Substitutions in an antibody Fv against a YdhG-like protein

The target, a YdhG-like domain-containing protein from Gammaproteobacteria: MAIEHSVIMSVLSSLECRTNFTIKKITEYMLPHLKEPVYLHGSASDCQLVIRPAYEVFLADLSGLEGVKHKHGYFHNNEMTRFPKRVQKSLNGIHYGLAFKFEDEAAVKRFIKRLIGIINGD

The starting Fv: VH: EVQLVQSGAEVKKPGSSVKVSCKASGGTLSKYIVSWVRQAPGQGLEWMGGILQRLRDLNYAQKFQGRVTITADESTSTAYMELSSLRSEDTAVYYCARYERKKGVPSIWGQGTLVTVSS VL: NFMLTQPHSVSESPGKTVTISCTRSSGSIGNSFVYWYQQRPGSAPTTVIYRDNERPSGVPDRFSGSIDSSSNSASLTISGLKTEDEADYYCQSDGDDLVEAVFGGGTKLTVL

The site spans a target loop carrying Leu34, Lys35 and Glu36, nearby Arg52, and a largely hydrophobic helical surface formed by Ala54, Tyr55, Val57, Phe58, Ile118 and Ile119. Antibody residues are marked heavy or light and numbered sequentially along each chain. All structures and effects on binding here are computed predictions, not measurements. Each variant is compared with the parent sequence, the best design up to that point.

Q: Light Asp52 forms a salt bridge with target Lys35, and light Leu98 rests against target Arg52, Ala54 and Tyr55. What do light D52Q and L98Y do?

A: The variant scores far below the parent sequence, and the prediction cannot place it reliably on the target. Losing the charge pair or crowding the leucine's space could be responsible.

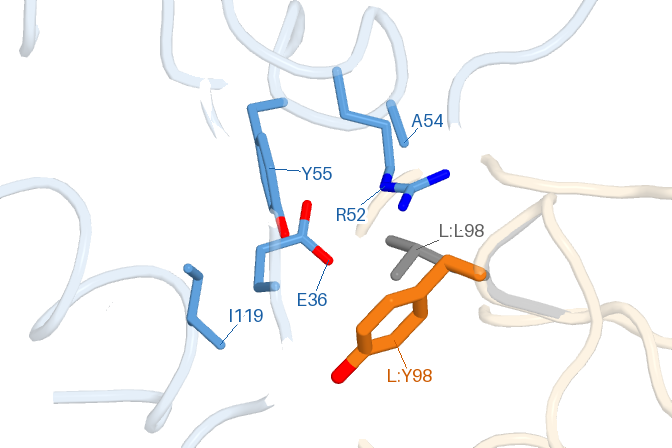
Light L98Y laid onto the parent's pose, with the old side chain gray, the new one orange, and target residues including Arg52, Ala54 and Tyr55 blue. Here and below, any dashes link polar atoms that lie close in one sampled model; the text goes by what most predictions agree on, which may be fewer bonds.

Q: Heavy Arg54 hydrogen-bonds to the backbone of target Ile118 and Ile119. How does heavy R54W fare alongside light L98I, which reshapes the side chain beside target Ala54?

A: It ranks worse. The tryptophan lies against target Phe58, Gly121 and Asp122 and keeps the Ile118 bond, while heavy Lys31 and light Arg51 gain bonds to the target backbone. These additions may not repay the lost Ile119 bond or the isoleucine's lost contact with Ala54.

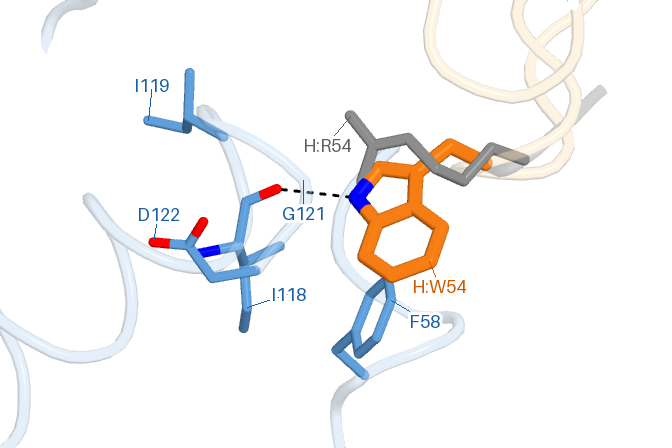
Heavy R54W with target Phe58, Ile118, Ile119, Gly121 and Asp122.

Q: Light Gly30 bonds through its backbone to target Lys35, and light Leu98 covers target Ala54 and Tyr55. What follows from light G30Q with L98D?

A: The predicted loss is large, and no dependable binding mode emerges. Burying a carboxylate against a hydrophobic surface is probably costly, and the light loop may also need glycine's flexibility.

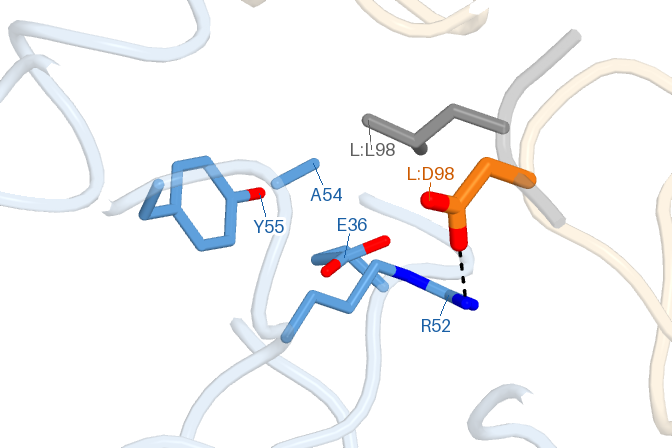
Light L98D with target Glu36, Arg52, Ala54 and Tyr55.

Q: Heavy Arg101 pairs with target Glu36 but sits near the like charge of target Arg52. Light Phe33 lies against target Leu34 and Lys35. What happens with heavy R101F and light F33L?

A: The variant comes out far behind in the prediction, with its placement uncertain. Any relief from repulsion seems outweighed by losing the salt bridge, the aromatic packing, or both.

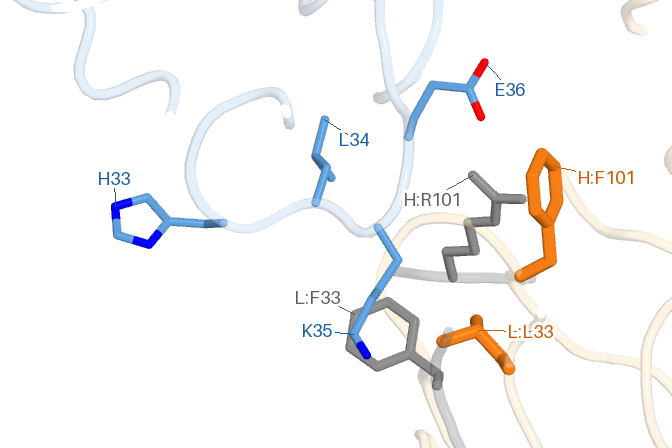
Heavy R101F and light F33L with target His33, Leu34, Lys35 and Glu36.

Q: Suppose light F33L, at target Leu34 and Lys35, is paired instead with heavy D57I, where the aspartate only grazes target Ala54. What results?

A: This ranks far worse and yields no trustworthy complex. Suspicion falls on the shared F33L substitution, although neither variant isolates it.

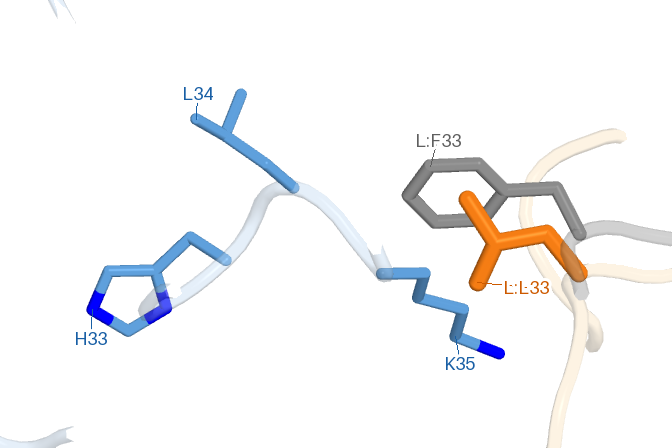
Light F33L laid onto the parent's pose, beside target His33, Leu34 and Lys35.

Q: Heavy D57M changes the same marginal contact with target Ala54, while light D52Q neutralizes the partner of target Lys35. How does the pair do?

A: The modelled interface deteriorates sharply, leaving no reliable contacts to inspect. Both variants with light D52Q fare badly, which suggests that Lys35 favors an acidic partner there.

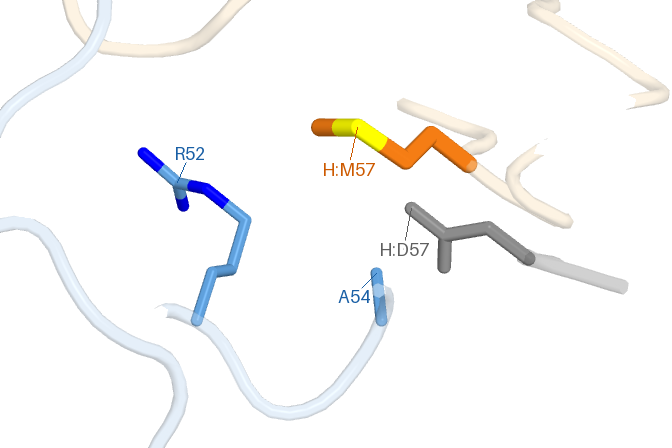
Heavy D57M with target Arg52 and Ala54.

Q: Light Ser32 makes a backbone hydrogen bond to target Lys35, and light Leu98 meets target Arg52, Ala54 and Tyr55. What about light S32D with L98F?

A: The pair scores far below the parent sequence, without a convincing docked arrangement. Aromatic, acidic and branched replacements of light Leu98 have all accompanied losses, so its shape may matter, though each came with another substitution.

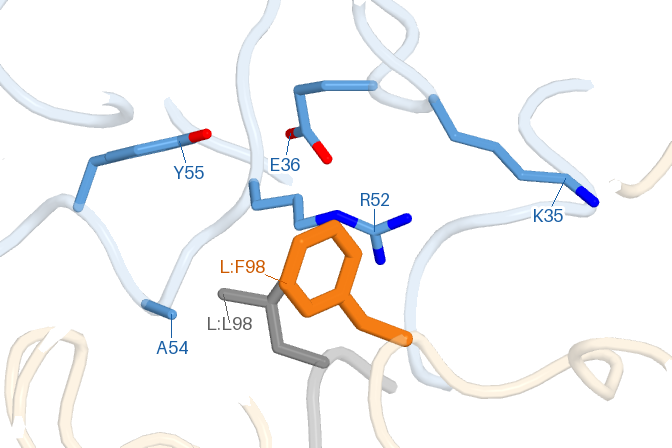
Light L98F with target Lys35, Glu36, Arg52, Ala54 and Tyr55.

Q: The backbones of light Ser32 and Asp96 bond to target Lys35 and Arg52, respectively. What do light S32Y and D96Q do?

A: They bring a large predicted gain, and both enter the parent sequence. The backbone bonds persist, and both new side chains lean on target Arg82. The tyrosine also hydrogen-bonds to it, while the glutamine touches target Phe83 and bonds to the backbone of Thr81 and Phe83. Elsewhere, light Asn31 gains a bond to target Arg18, and light Arg51 to the backbone of target His33. Extending the interface onto the Arg82 loop probably explains the gain.

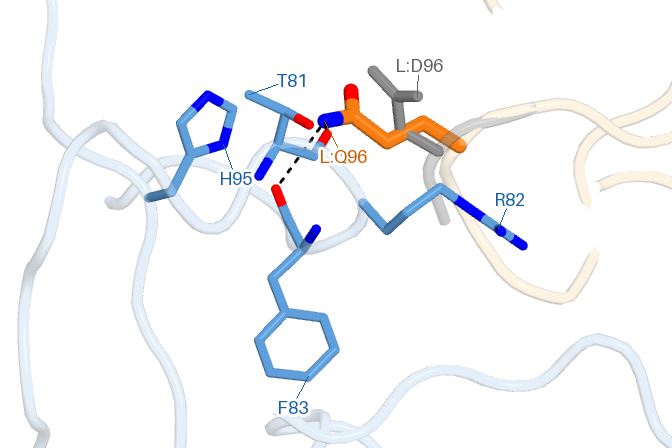
Light D96Q with target Thr81, Arg82, Phe83 and His95.

Q: Light Gln96 now engages target Thr81 through Phe83, and heavy Asp57 scarcely reaches target Ala54. What comes of heavy D57E with the reversion light Q96D?

A: The modelled interface improves, and both substitutions are carried forward. The longer glutamate settles against Ala54, and light Asp96 trades the Thr81 and Phe83 bonds for a salt bridge with target Arg82. Either could help. Light Tyr32 loses its hydrogen bond to Arg82 but still packs there, hinting that its ring mattered more to the previous gain than the glutamine did.

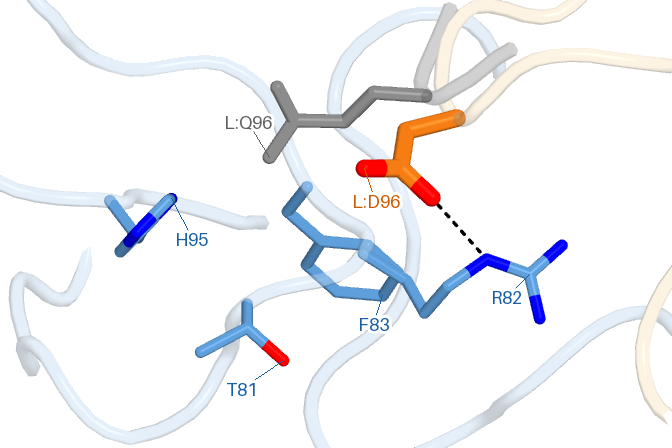
Light Q96D with target Thr81, Arg82, Phe83 and His95.

Q: Heavy Arg54 holds the backbone of target Ile118 and Ile119, and light Phe33 covers target Leu34 and Lys35. How do heavy R54Y and light F33D fare?

A: They come out behind in the prediction. The tyrosine contacts target Phe58 and Gly121 but, like tryptophan, keeps only the Ile118 bond. The aspartate forms a salt bridge with Lys35 and gives up Leu34. The new contacts apparently do not make up for those lost.

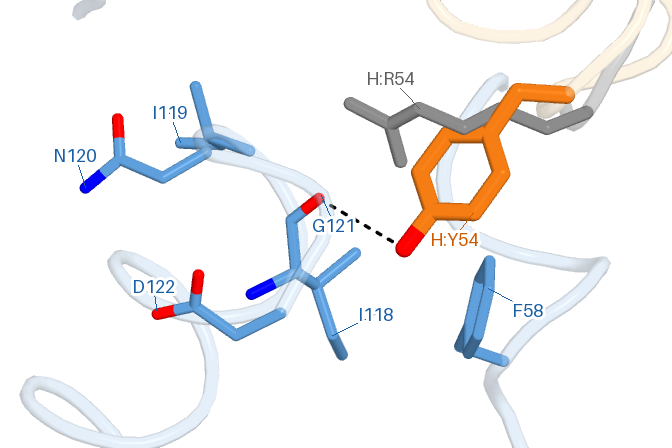
Heavy R54Y with target Phe58 and Ile118 through Asp122.

Q: Heavy Val34 has no lasting target contact, while heavy Leu55 sits against target Tyr55 and Phe58. What is the effect of heavy V34I with L55F?

A: The variant ranks about level, so the parent sequence stays. The isoleucine still makes no steady contact, and the phenylalanine additionally reaches target Ala54 and Ile118. This patch seems to accept a larger hydrophobic group without rewarding it.

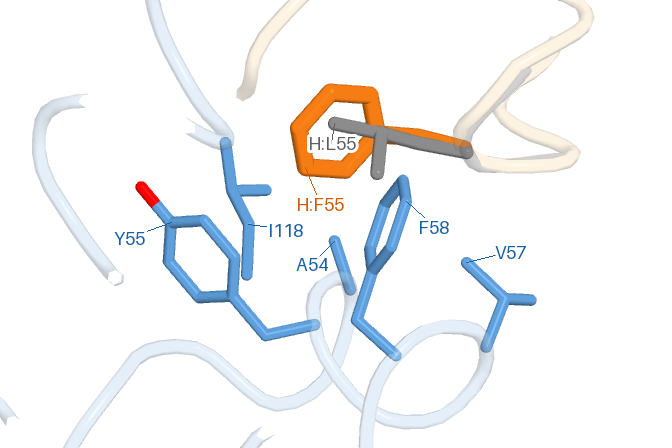
Heavy L55F with target Ala54, Tyr55, Val57, Phe58 and Ile118.

Q: Light Asn31 hydrogen-bonds to target Arg18 and Asn20, and through its backbone to Arg82. What if light N31F accompanies light F33N, which replaces the ring on target Leu34 and Lys35?

A: A large predicted loss follows. Light Phe31 keeps the backbone bond and touches Asn20, but cannot make the side-chain bonds. Light Asn33 only brushes Lys35. Lost polar bonding and lost packing probably both contribute.

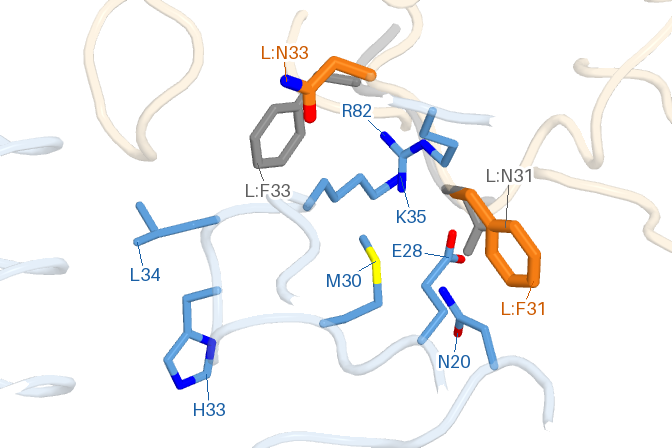
Light N31F and F33N with target residues including Asn20, Leu34, Lys35 and Arg82.

Q: With light Asn31 bonded to target Arg18 and Asn20, and light Asp96 paired with target Arg82, what do light N31W and D96Q do?

A: The variant ranks far worse. The tryptophan rests on Arg82 but loses the Arg18 and Asn20 bonds, while the glutamine exchanges the salt bridge for bonds to the target backbone at Thr81 and Phe83. Since light Gln96 featured in an earlier predicted gain, N31W is the likelier main cause.

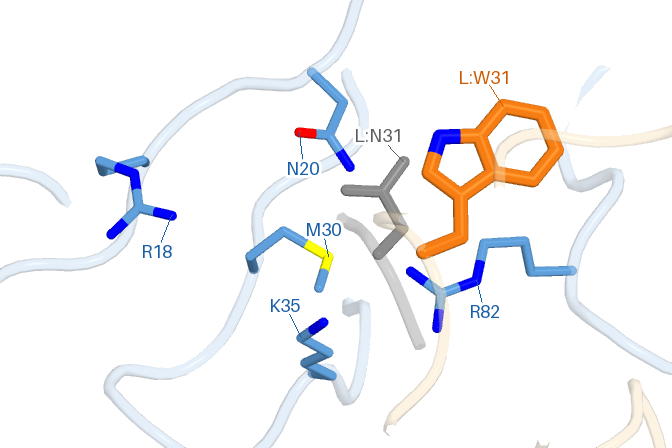
Light N31W with target Arg18, Asn20, Met30, Lys35 and Arg82.

Q: In the current parent sequence, heavy Arg101 only skims target Leu34, and light Gly30 retains its backbone bond to target Lys35. How do heavy R101S and light G30R fare?

A: They score below the parent sequence. The serine has no consistent target contact. Light Arg30 preserves the backbone bond but brings positive charge close to target Arg18, so repulsion is a plausible cause, though a cost from R101S cannot be excluded.

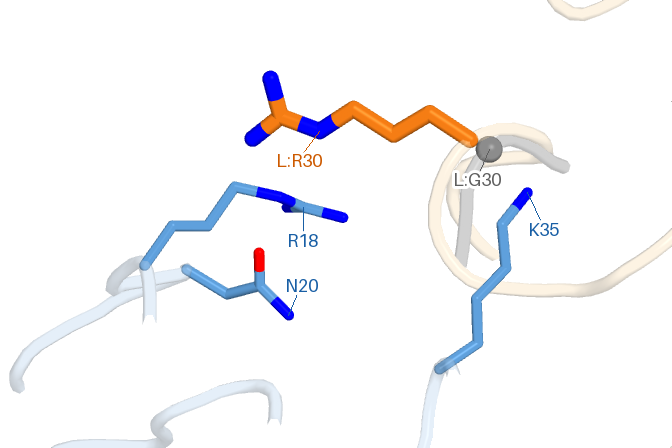
Light G30R with target Arg18, Asn20 and Lys35.

The best design carries heavy D57E and light S32Y, and comes out far ahead of the start in the prediction, with a confidently modelled interface.

Its sequence: VH: EVQLVQSGAEVKKPGSSVKVSCKASGGTLSKYIVSWVRQAPGQGLEWMGGILQRLRELNYAQKFQGRVTITADESTSTAYMELSSLRSEDTAVYYCARYERKKGVPSIWGQGTLVTVSS VL: NFMLTQPHSVSESPGKTVTISCTRSSGSIGNYFVYWYQQRPGSAPTTVIYRDNERPSGVPDRFSGSIDSSSNSASLTISGLKTEDEADYYCQSDGDDLVEAVFGGGTKLTVL

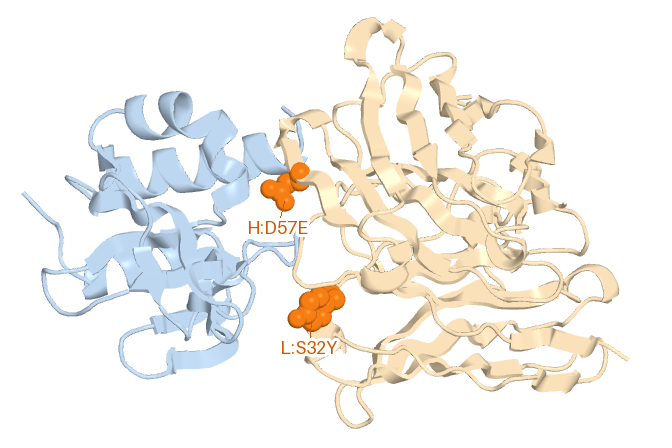
The final complex, with the target pale blue, the Fv pale orange, and the side chains from heavy D57E and light S32Y as orange spheres.

The predictions favor a light chain that complements target Lys35 and Arg82 with both charge and packing. Light Asp52 and Asp96 supply the salt bridges, while aromatic light Phe33 and Tyr32 lie against those same long side chains. Small, polar light Asn31 suits target Arg18 and Asn20, and glycine at light 30 and leucine at light 98 appear worth keeping.

On the heavy chain, they favor Arg54 for bonding to the target backbone at Ile118 and Ile119, a hydrophobic residue at 55 against target Tyr55 and Phe58, and Glu57 for reaching target Ala54. They disfavor aromatics at heavy 54 or light 31, positive charge at light 30, neutralizing light 52, and removing the ring at light 33. Because all substitutions come in pairs, each preference for a single position remains an inference.